The target is a CBS domain containing membrane protein from Zetaproteobacteria.

Target sequence: MSYTKVFARDIMNAEPPFCKPDATIREVARRFSEEDITGLLVVDEDKRLLGVVTETDLIDQQKNLHVPTAVALFDMVIPMGEAKFESELARLQAVTAGELASDGVRTVGPDTELSEIASIMGDNSVHHLPVLDGDVVIGLIGKHDVIKALVANR

Starting antibody Fv, numbered sequentially along each chain: VH: QVELVQSGAEVKKPGESLKISCKGSGYFSLLKRVGWVRQAPGKGLEWMGIILTKEDIIRYSPSFQGQVTISADKSISTAYLQWSSLKASDTAMYYCARAPPASPDGALAYWGQGTLVTVSS VL: DIALTQPASVSGSPGQSITISCTGTSSNIGGYNYVSWYQQHPGKAPKLMIYEVTRRRSGVSNRFSGSKSGNTASLTISGLQAEDEADYYCSSYIKDLDISVFGGGTKLTVL

The two are predicted to dock like this:
């Protein structure tokens, strides 16, 4: 069967959620909660991709805090040295989107075919696939976009 | 525009120490992935190693493990390549280069201008 | 093992097509799609032309194309021009070692 070929530009969200690299972890968490998004593109002022923040990245950052969850459950302070605790808390509060974002992320161009995109997204670790024209972000593909496109194509 | 600006040419004697720098500007001020590449006069490119500053990970080519030290200072967007004791065979052009966020494989999209290091008695 | 073999030189006339090979092993080129090609003019820093085997960097002419078959990657330059005269290097990321390696380089002469 001969189909009109489907490309990244045809299935992408052309207005993906962006943030600046200096956005705080609190702003990032707010965006995920309030905007019902799973990935946030960190870009510079020219929309060049600096990285991607995912819900997993946000969750993993919270795991880097050395104060265990048991402290919150039992309403007690675990003695861990005041200087170390304050240093870890300051580090968490200073985390920005630029520092949180994954780099070395997989991307595609606007003319990448759906079949190749589906192959890439078949890797369980690839949940968000930025679409770049050169270094400039023009869209974002999630697994739902791929599934929708495959269903529509059949 | 992304620029990687390296420190100036060096003329050194065997046994001297040296630390050269690579400062990132513009789009990638966080300097997340910086690699170093050597090119001896008239020779090809040799991958030396990379620093991943978010993960605090440094990877060296086996040929350069223990021969140089790669480091970075994120606060001033600067990566470093350092020798404790130079040899005449260290005479080469040294490039810093950076993979874009869009490449998981460390393809080196952005290159500094190079630092020529000459080590002679 | 981790060595990438390129021909020392290749030549062609203006308008011709040429191909530069880069042969590795199943542990690098054969096993992964992490192959890059760099162009270097005399006195200049290398320039990334192709990455991920086939993807052209923005601003690179469509006369440049990349491919691979088995353990050999190839850079093809069609419609040769004088400005294409340069040294060309392949590179591979070796996932099992978490390092990269360059090929020895190929000098392209445009006659």
């Amino acid at each position: 069967m001969s189909y009109t070929k489907v490309f990244a530009r045809d299935i992408m969200n052309a207005e993906p959620p962006f943030c600046k690299p200096d956005a705080t972890i609190r702003e990032v968490a707010r965006r995920f909660s309030e905007e019902d998004i799973t990935g946030l593109l960190v870009v510079d002022e020219d929309k060049r991709l600096l990285g991607v923040v995912t819900e997993t990245d946000l969750i993993d950052q919270q795991k880097n805090l050395h104060v265990p969850t048991a402290v919150a459950l039992f309403d007690m302070v675990i003695p861990m040295g005041e200087a170390k605790f304050e240093s870890e808390l300051a580090r968490l509060q200073a985390v920005t989107a630029g520092e949180l974002a994954s780099d070395g992320v997989r991307t595609v161009g606007p003319d990448t075919e759906l079949s190749e995109i589906a192959s890439i997204m078949g890797d369980n670790s690839v949940h968000h696939l930025p679409v770049l024209d050169g270094d400039v972000v023009i869209g974002l593909i999630g697994k739902h976009d791929v599934i929708k496109a495959l269903v529509a194509n059949r | 525009q992304v620029e990687l600006v390296q420190s100036g040419a060096e003329v050194k004697k065997p046994g001297e120490s040296l630390k050269i720098s690579c400062k990132g500007s513009g789009y990638f001020s966080l300097l997340k992935r910086v690699g170093w590449v050597r090119q001896a006069p008239g020779k090809g490119l040799e991958w030396m190693g990379i620093i991943l500053t978010k993960e605090d990970i440094i990877r060296y080519s086996p040929s350069f493990q223990g021969q140089v030290t790669i480091s970075a200072d994120k606060s001033i967007s600067t990566a470093y390549l350092q020798w404790s004791s130079l040899k005449a065979s260290d005479t080469a052009m040294y490039y810093c280069a950076r993979a874009p966020p869009a490449s998981p494989d460390g393809a080196l999209a952005y290159w500094g201008q190079g630092t020529l290091v000459t080590v002679s008695s | 093992d981790i060595a990438l073999t390129q021909p020392a030189s290749v030549s062609g006339s203006p308008g011709q097509s040429i191909t530069i090979s880069c042969t590795g092993t199943s542990s690098n080129i054969g096993g992964y799609n992490y192959v890059s090609w760099y162009q270097q003019h005399p006195g200049k820093a290398p320039k990334l032309m192709i990455y991920e085997v086939t993807r052209r960097r923005s601003g690179v002419s469509n006369r440049f194309s990349g491919s691979k078959s088995g353990n050999t990657a190839s850079l093809t330059i069609s419609g040769l021009q004088a400005e294409d005269e340069a040294d060309y290097y392949c590179s591979s990321y070796i996932k099992d070692l978490d390092i990269s390696v360059f090929g020895g380089g190929t000098k392209l002469t445009v006659l």

Every structure, gain, loss and tie described here was computed rather than measured.

## Light-chain Arg55 to Leu

With light-chain Arg55 to Leu, the prediction was that the binder might well bind less avidly. The arginine, in CDR-L2, had hydrogen-bonded to the backbone of target Thr107. A leucine side chain cannot donate that bond, and the candidate could not be placed reliably on the target.

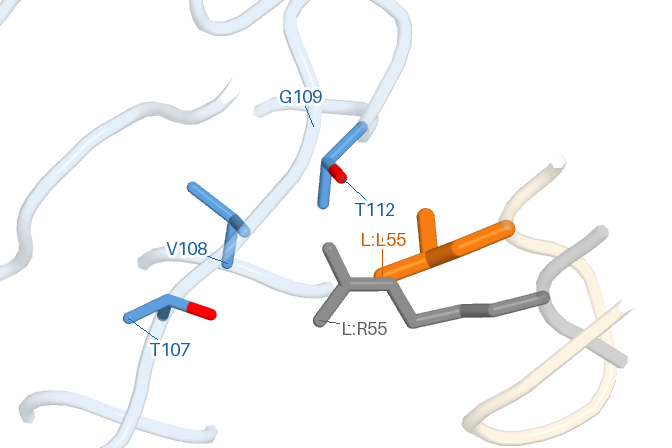
Light-chain Arg55 (gray) to Leu (orange), with target Thr107, Val108 and Gly109 in blue. Each close-up shows one of several predicted models, with close polar atoms joined by dashes; the description keeps to bonds found in a majority of the models.

## Heavy-chain Arg33 to Asn

Predicted affinity following heavy-chain Arg33 to Asn turned out lower. This CDR-H1 arginine had rested against target Asp103 in a salt bridge. No dependable pose emerged for the mutant, but the missing positive charge was a likely cause.

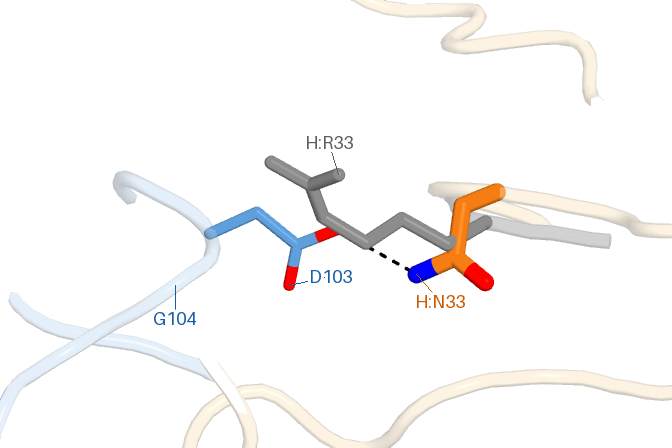
Heavy-chain Arg33 to Asn, beside target Asp103 and Gly104.

## Light-chain Arg57 to Pro

Light-chain Arg57 to Pro was computed to be a probable improvement and became the running best. Neither residue at this CDR-L2 position held a steady target contact. Elsewhere, heavy-chain Lys54 gained a salt bridge with target Asp57, while heavy-chain Pro104 lost contact with target Gly104. Proline may have acted indirectly by stiffening its loop.

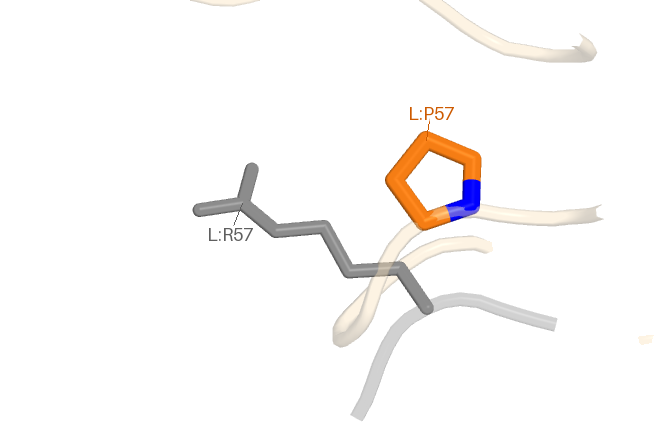
Light-chain Arg57 to Pro, with no target residue near enough to draw.

## Heavy-chain Arg33 to Thr

Heavy-chain Arg33 to Thr, applied to the new running best, yielded a far looser binder in the model, with no trustworthy pose. Threonine is short and neutral, so it offered neither the reach nor the charge with which arginine had engaged target Asp103.

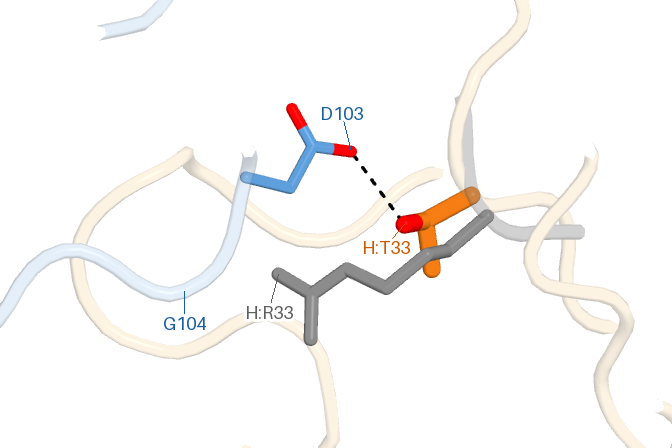
Heavy-chain Arg33 to Thr, near target Asp103 and Gly104.

## Heavy-chain Lys32 to Trp

According to the prediction, the heavy-chain Lys32 to Trp variant bound far worse than the running best. This CDR-H1 lysine had hydrogen-bonded to the backbone of target Gly98, Glu99 and Ala101 while lying against target Asp103. An ammonium group suits the exposed carbonyls at a helix end, and a bulky indole probably could not replace it. The candidate's placement was uncertain.

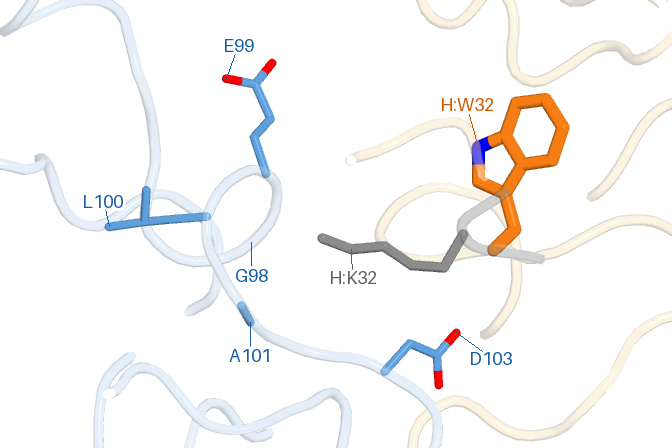
Heavy-chain Lys32 to Trp, laid onto the earlier design's pose, with target Gly98, Glu99, Ala101 and Asp103.

## Heavy-chain Pro101 to Leu

With heavy-chain Pro101 to Leu, the binder was expected to bind far less avidly. The CDR-H3 proline had nestled against target Leu49 and Leu50 and made main-chain hydrogen bonds with target Gly104 and Val105. Leucine, though also hydrophobic, gave no convincing pose, suggesting that the compact ring shaped the backbone for this pairing.

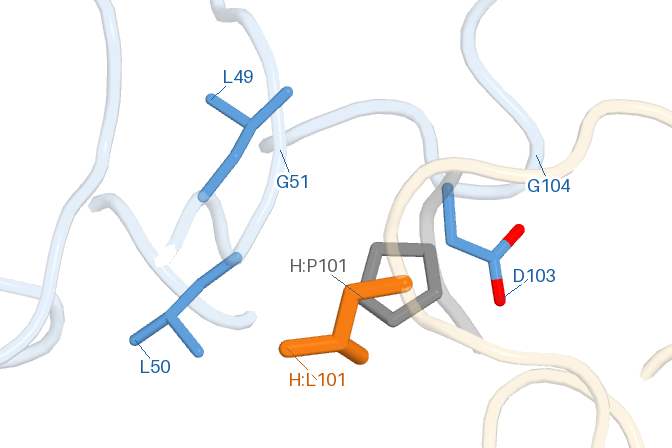
Heavy-chain Pro101 to Leu, with target Leu49, Leu50 and Gly104.

## Heavy-chain Arg33 to Ile

Computed affinity following heavy-chain Arg33 to Ile turned out far lower, and the complex could not be modelled with confidence. Isoleucine cannot form the salt bridge with target Asp103, and its branching near the backbone, shared with threonine, may have added to the cost.

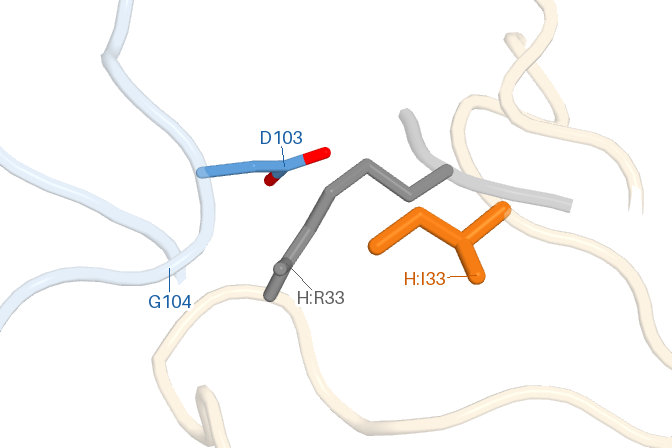
Heavy-chain Arg33 to Ile, beside target Asp103 and Gly104.

## Heavy-chain Lys32 to Asn

For heavy-chain Lys32 to Asn, the predicted verdict was probable impairment. Asparagine hydrogen-bonded to target Asp103 but gave up lysine's backbone bonds at the helix end. The salt bridges from heavy-chain Lys54 to target Asp57 and from heavy-chain Arg98 to target Asp103 also went, and heavy-chain Glu55 brought a like charge close to that same Asp103. The new bond was apparently poor compensation.

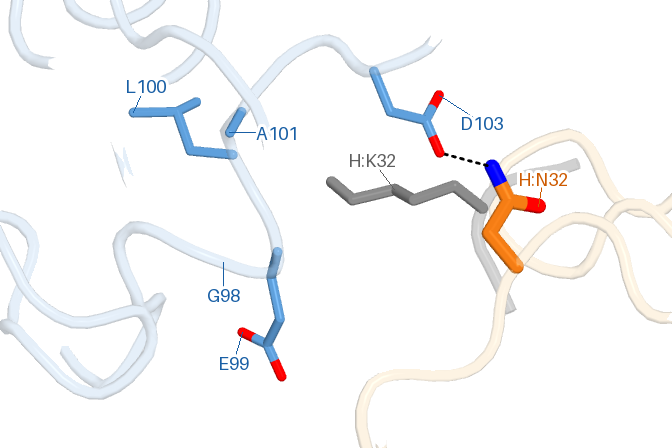
Heavy-chain Lys32 to Asn, with target Gly98, Glu99, Ala101 and Asp103.

## Heavy-chain Lys54 to Met

Heavy-chain Lys54 to Met yielded a looser binder in the prediction. This CDR-H2 lysine had paired with target Asp57, bonded to the backbone of target Leu100, and leaned on that residue and target Ala101. Methionine, similar in size but uncharged, only grazed target Glu99. Heavy-chain Ala102 gained a hydrogen bond to target Thr107, but heavy-chain Lys32 lost its bond to target Glu99.

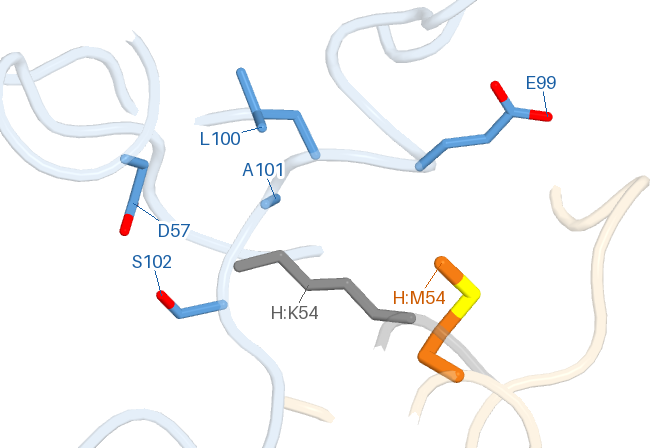
Heavy-chain Lys54 to Met, with target Asp57, Glu99, Leu100 and Ala101.

## Heavy-chain Phe28 to Ser

According to the prediction, the heavy-chain Phe28 to Ser variant bound better than the running best, and the mutation was carried forward. Neither side chain steadily touched the target, but nearby heavy-chain Tyr27 and Leu30 gained packing against target Leu49 and Leu50, respectively. Removing the ring may have let CDR-H1 settle closer.

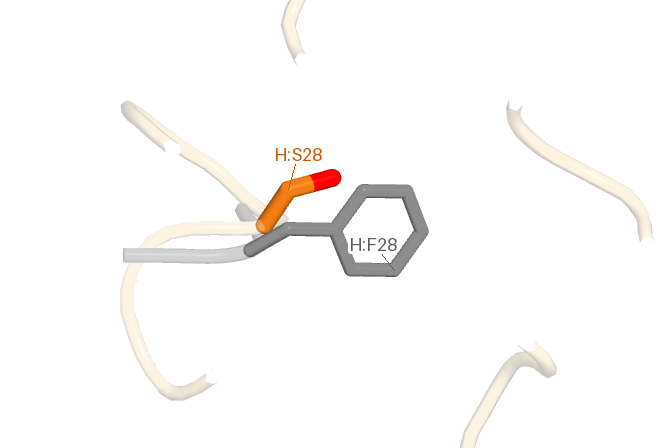
Heavy-chain Phe28 to Ser, with no target residue within drawing range.

## Heavy-chain Lys54 to Asn

With heavy-chain Lys54 to Asn, the modelled binder held the target far less avidly. In the running best at this stage, the lysine's only contact was a hydrogen bond to the backbone of target Leu100. Asparagine bonded to the backbone of target Glu99 instead, while heavy-chain Pro104 and light-chain Ser58 gained contacts. These changes hardly explained so large a drop, though with the methionine result they suggested a need for both length and charge.

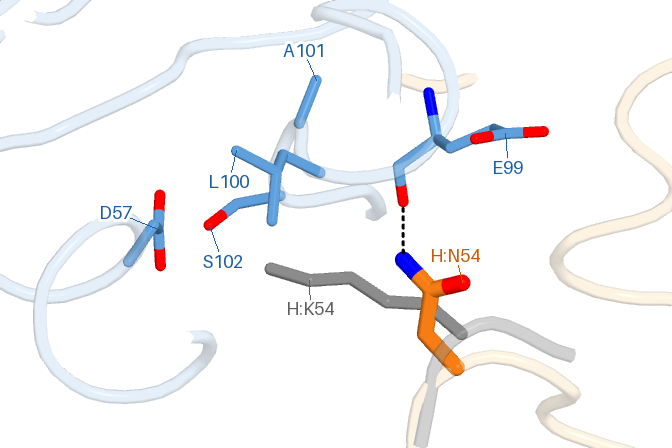
Heavy-chain Lys54 to Asn, near target Asp57, Glu99 and Leu100.

## Heavy-chain Pro100 to Ile

Predicted affinity following heavy-chain Pro100 to Ile turned out higher, making this candidate the running best. The CDR-H3 proline had only brushed target Asp103, and isoleucine made no lasting contact. However, heavy-chain Arg98 gained a salt bridge with target Asp103, heavy-chain Ala102 a backbone hydrogen bond to target Thr107, and heavy-chain Tyr27 packing against target Asp44. Heavy-chain Pro101 left target Leu49. Releasing proline's constraint perhaps let the loop seat better.

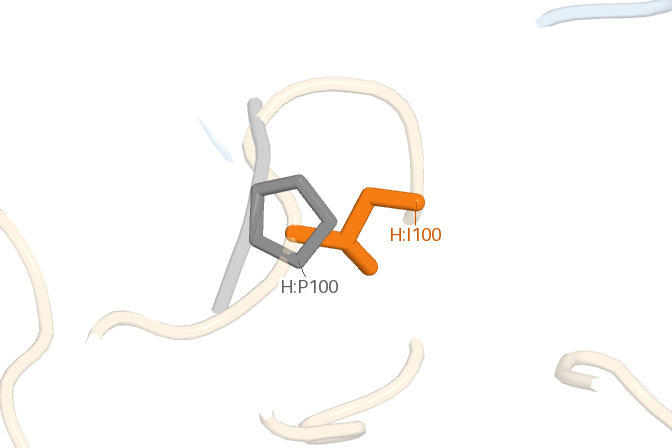
Heavy-chain Pro100 to Ile, with no target residue close enough to show.

## Heavy-chain Arg33 to Asn, revisited

Heavy-chain Arg33 to Asn on this newer background was a probable impairment, by the calculation. Asparagine touched target Asp103 but could not keep the salt bridge. Heavy-chain Tyr27 traded its packing against target Arg48 and its bond to target Leu49 for contacts with target Pro21 and Glu45, and heavy-chain Glu3 lost its salt bridge with target Arg48. Touching the aspartate seemed no substitute for matching its charge.

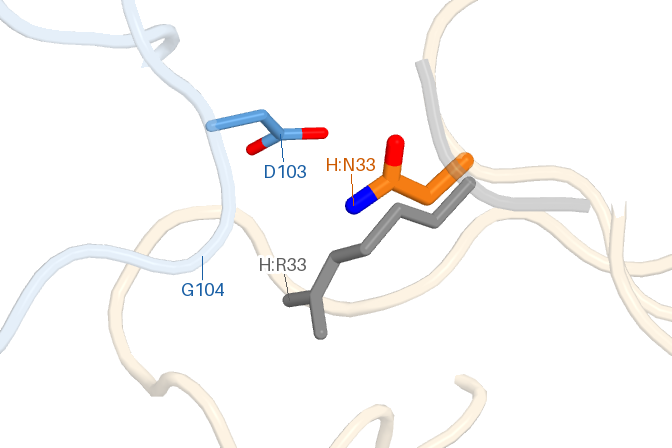
Heavy-chain Arg33 to Asn, with target Asp103 and Gly104.

## Heavy-chain Ala102 to Ser

Heavy-chain Ala102 to Ser yielded a binder predicted to be about equivalent to the running best, and was not kept. The hydrogen bond to target Thr107 came from this CDR-H3 residue's backbone and survived, which probably explained the tolerance. Framework heavy-chain Glu3 lost its salt bridge with target Arg48 at no evident cost.

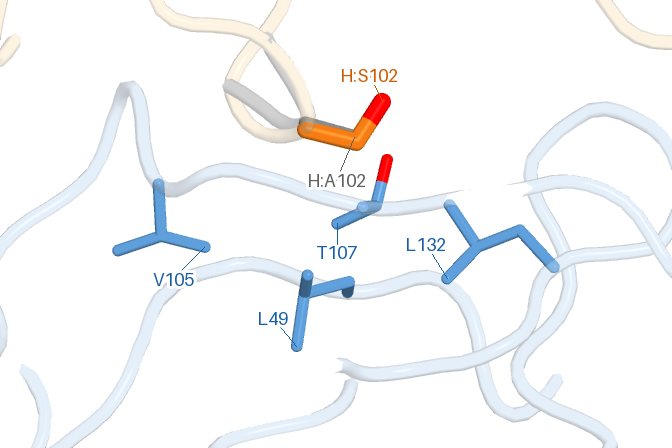
Heavy-chain Ala102 to Ser, with target Leu49, Val105, Thr107 and Leu132.

## Heavy-chain Tyr27 to Val

According to the prediction, the heavy-chain Tyr27 to Val variant bound much like the running best, which stayed in place. Tyrosine had lain across target Asp44, Arg48, Leu49 and Leu50 and bonded to that Leu49's backbone. Valine kept only the contact with target Leu50, so the broader footprint apparently added little.

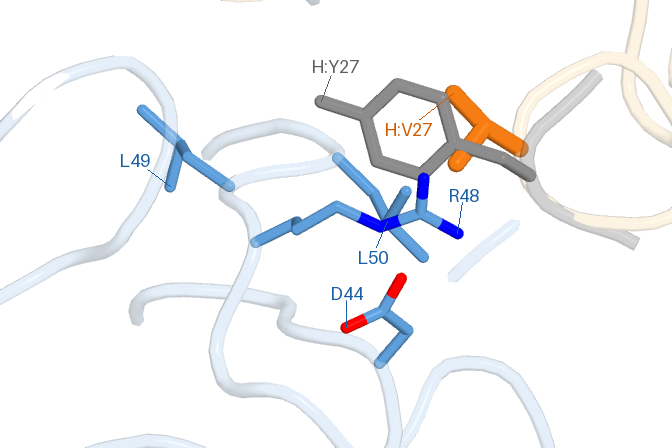
Heavy-chain Tyr27 to Val, with target Asp44, Arg48, Leu49 and Leu50.

## Heavy-chain Leu30 to Ile

With heavy-chain Leu30 to Ile, the binder was expected to bind about as before, and leucine was retained. Isoleucine preserved the contact with target Gly98 and added target Glu99, while heavy-chain Arg98 lost its salt bridge with target Asp103. Either isomer seemed to suit this helical surface.

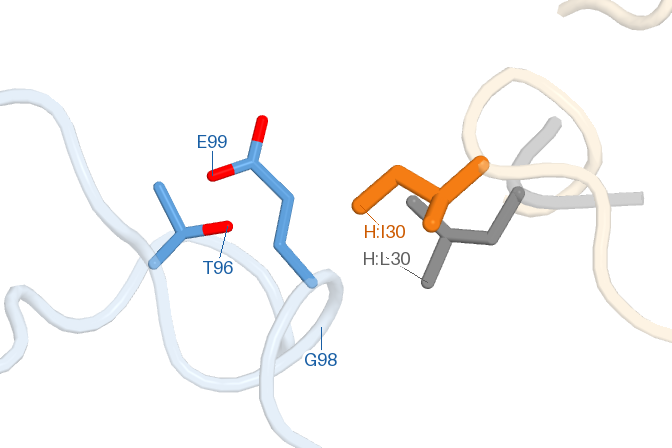
Heavy-chain Leu30 to Ile, beside target Thr96, Gly98 and Glu99.

## Heavy-chain Ser103 to Glu

Modelled affinity following heavy-chain Ser103 to Glu turned out lower. The CDR-H3 serine had made a main-chain hydrogen bond with target Val105, whereas glutamate merely skimmed target Gly104 and Val105. Light-chain Tyr51 gained a bond to the backbone of target Gly134, and heavy-chain Glu3 parted from target Arg48. The larger, charged side chain probably disturbed the close backbone pairing.

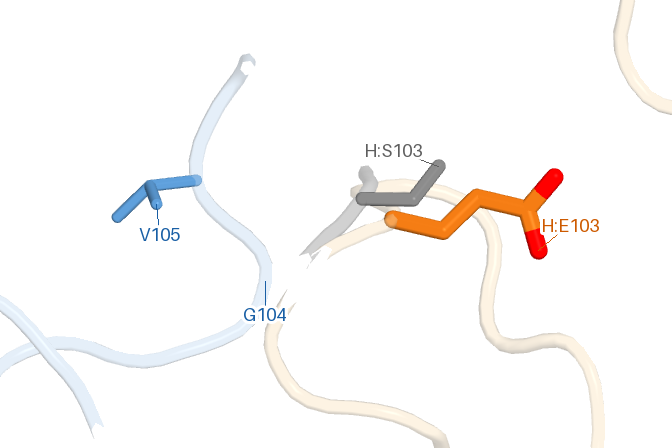
Heavy-chain Ser103 to Glu, near target Gly104 and Val105.

## The overall best and what the predictions favored

The best design combined light-chain Arg57 to Pro with heavy-chain Phe28 to Ser and Pro100 to Ile. It was predicted to bind far better than the start, with moderate confidence in its interface.

Final sequence: VH: QVELVQSGAEVKKPGESLKISCKGSGYSSLLKRVGWVRQAPGKGLEWMGIILTKEDIIRYSPSFQGQVTISADKSISTAYLQWSSLKASDTAMYYCARAIPASPDGALAYWGQGTLVTVSS VL: DIALTQPASVSGSPGQSITISCTGTSSNIGGYNYVSWYQQHPGKAPKLMIYEVTRRPSGVSNRFSGSKSGNTASLTISGLQAEDEADYYCSSYIKDLDISVFGGGTKLTVL

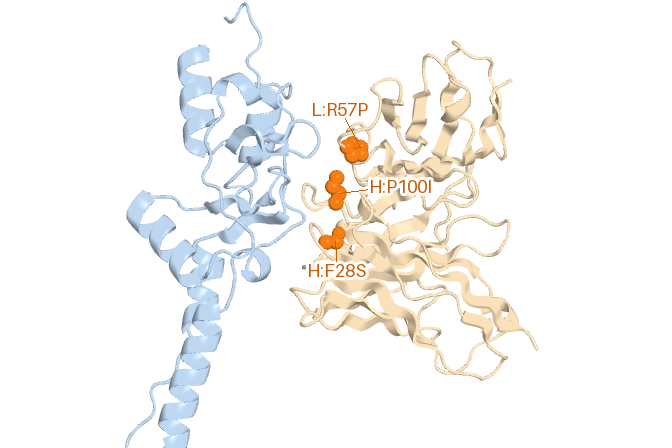
The final complex, with the target pale blue, the binder pale orange and side chains that differ from the start as orange spheres.

The predictions favored long, positive side chains on the heavy chain: Lys32 for the backbone around target Gly98 to Ala101, Arg33 for target Asp103, and Lys54 for target Leu100 and Asp57. They also preferred arginine to leucine at light-chain position 55, facing target Thr107. Heavy-chain residues 101 to 103 ran along the target from Gly104 to Thr107 through backbone hydrogen bonds, with proline favored at 101 and small residues at 102 and 103. Heavy-chain positions 27 and 30 tolerated the other hydrophobic residues tried.

The models argued against neutralizing those positive residues, or putting leucine at heavy-chain 101 or glutamate at heavy-chain 103. Every predicted gain came from a loop position where the new residue made no steady target contact, plausibly because it helped position the residues that did.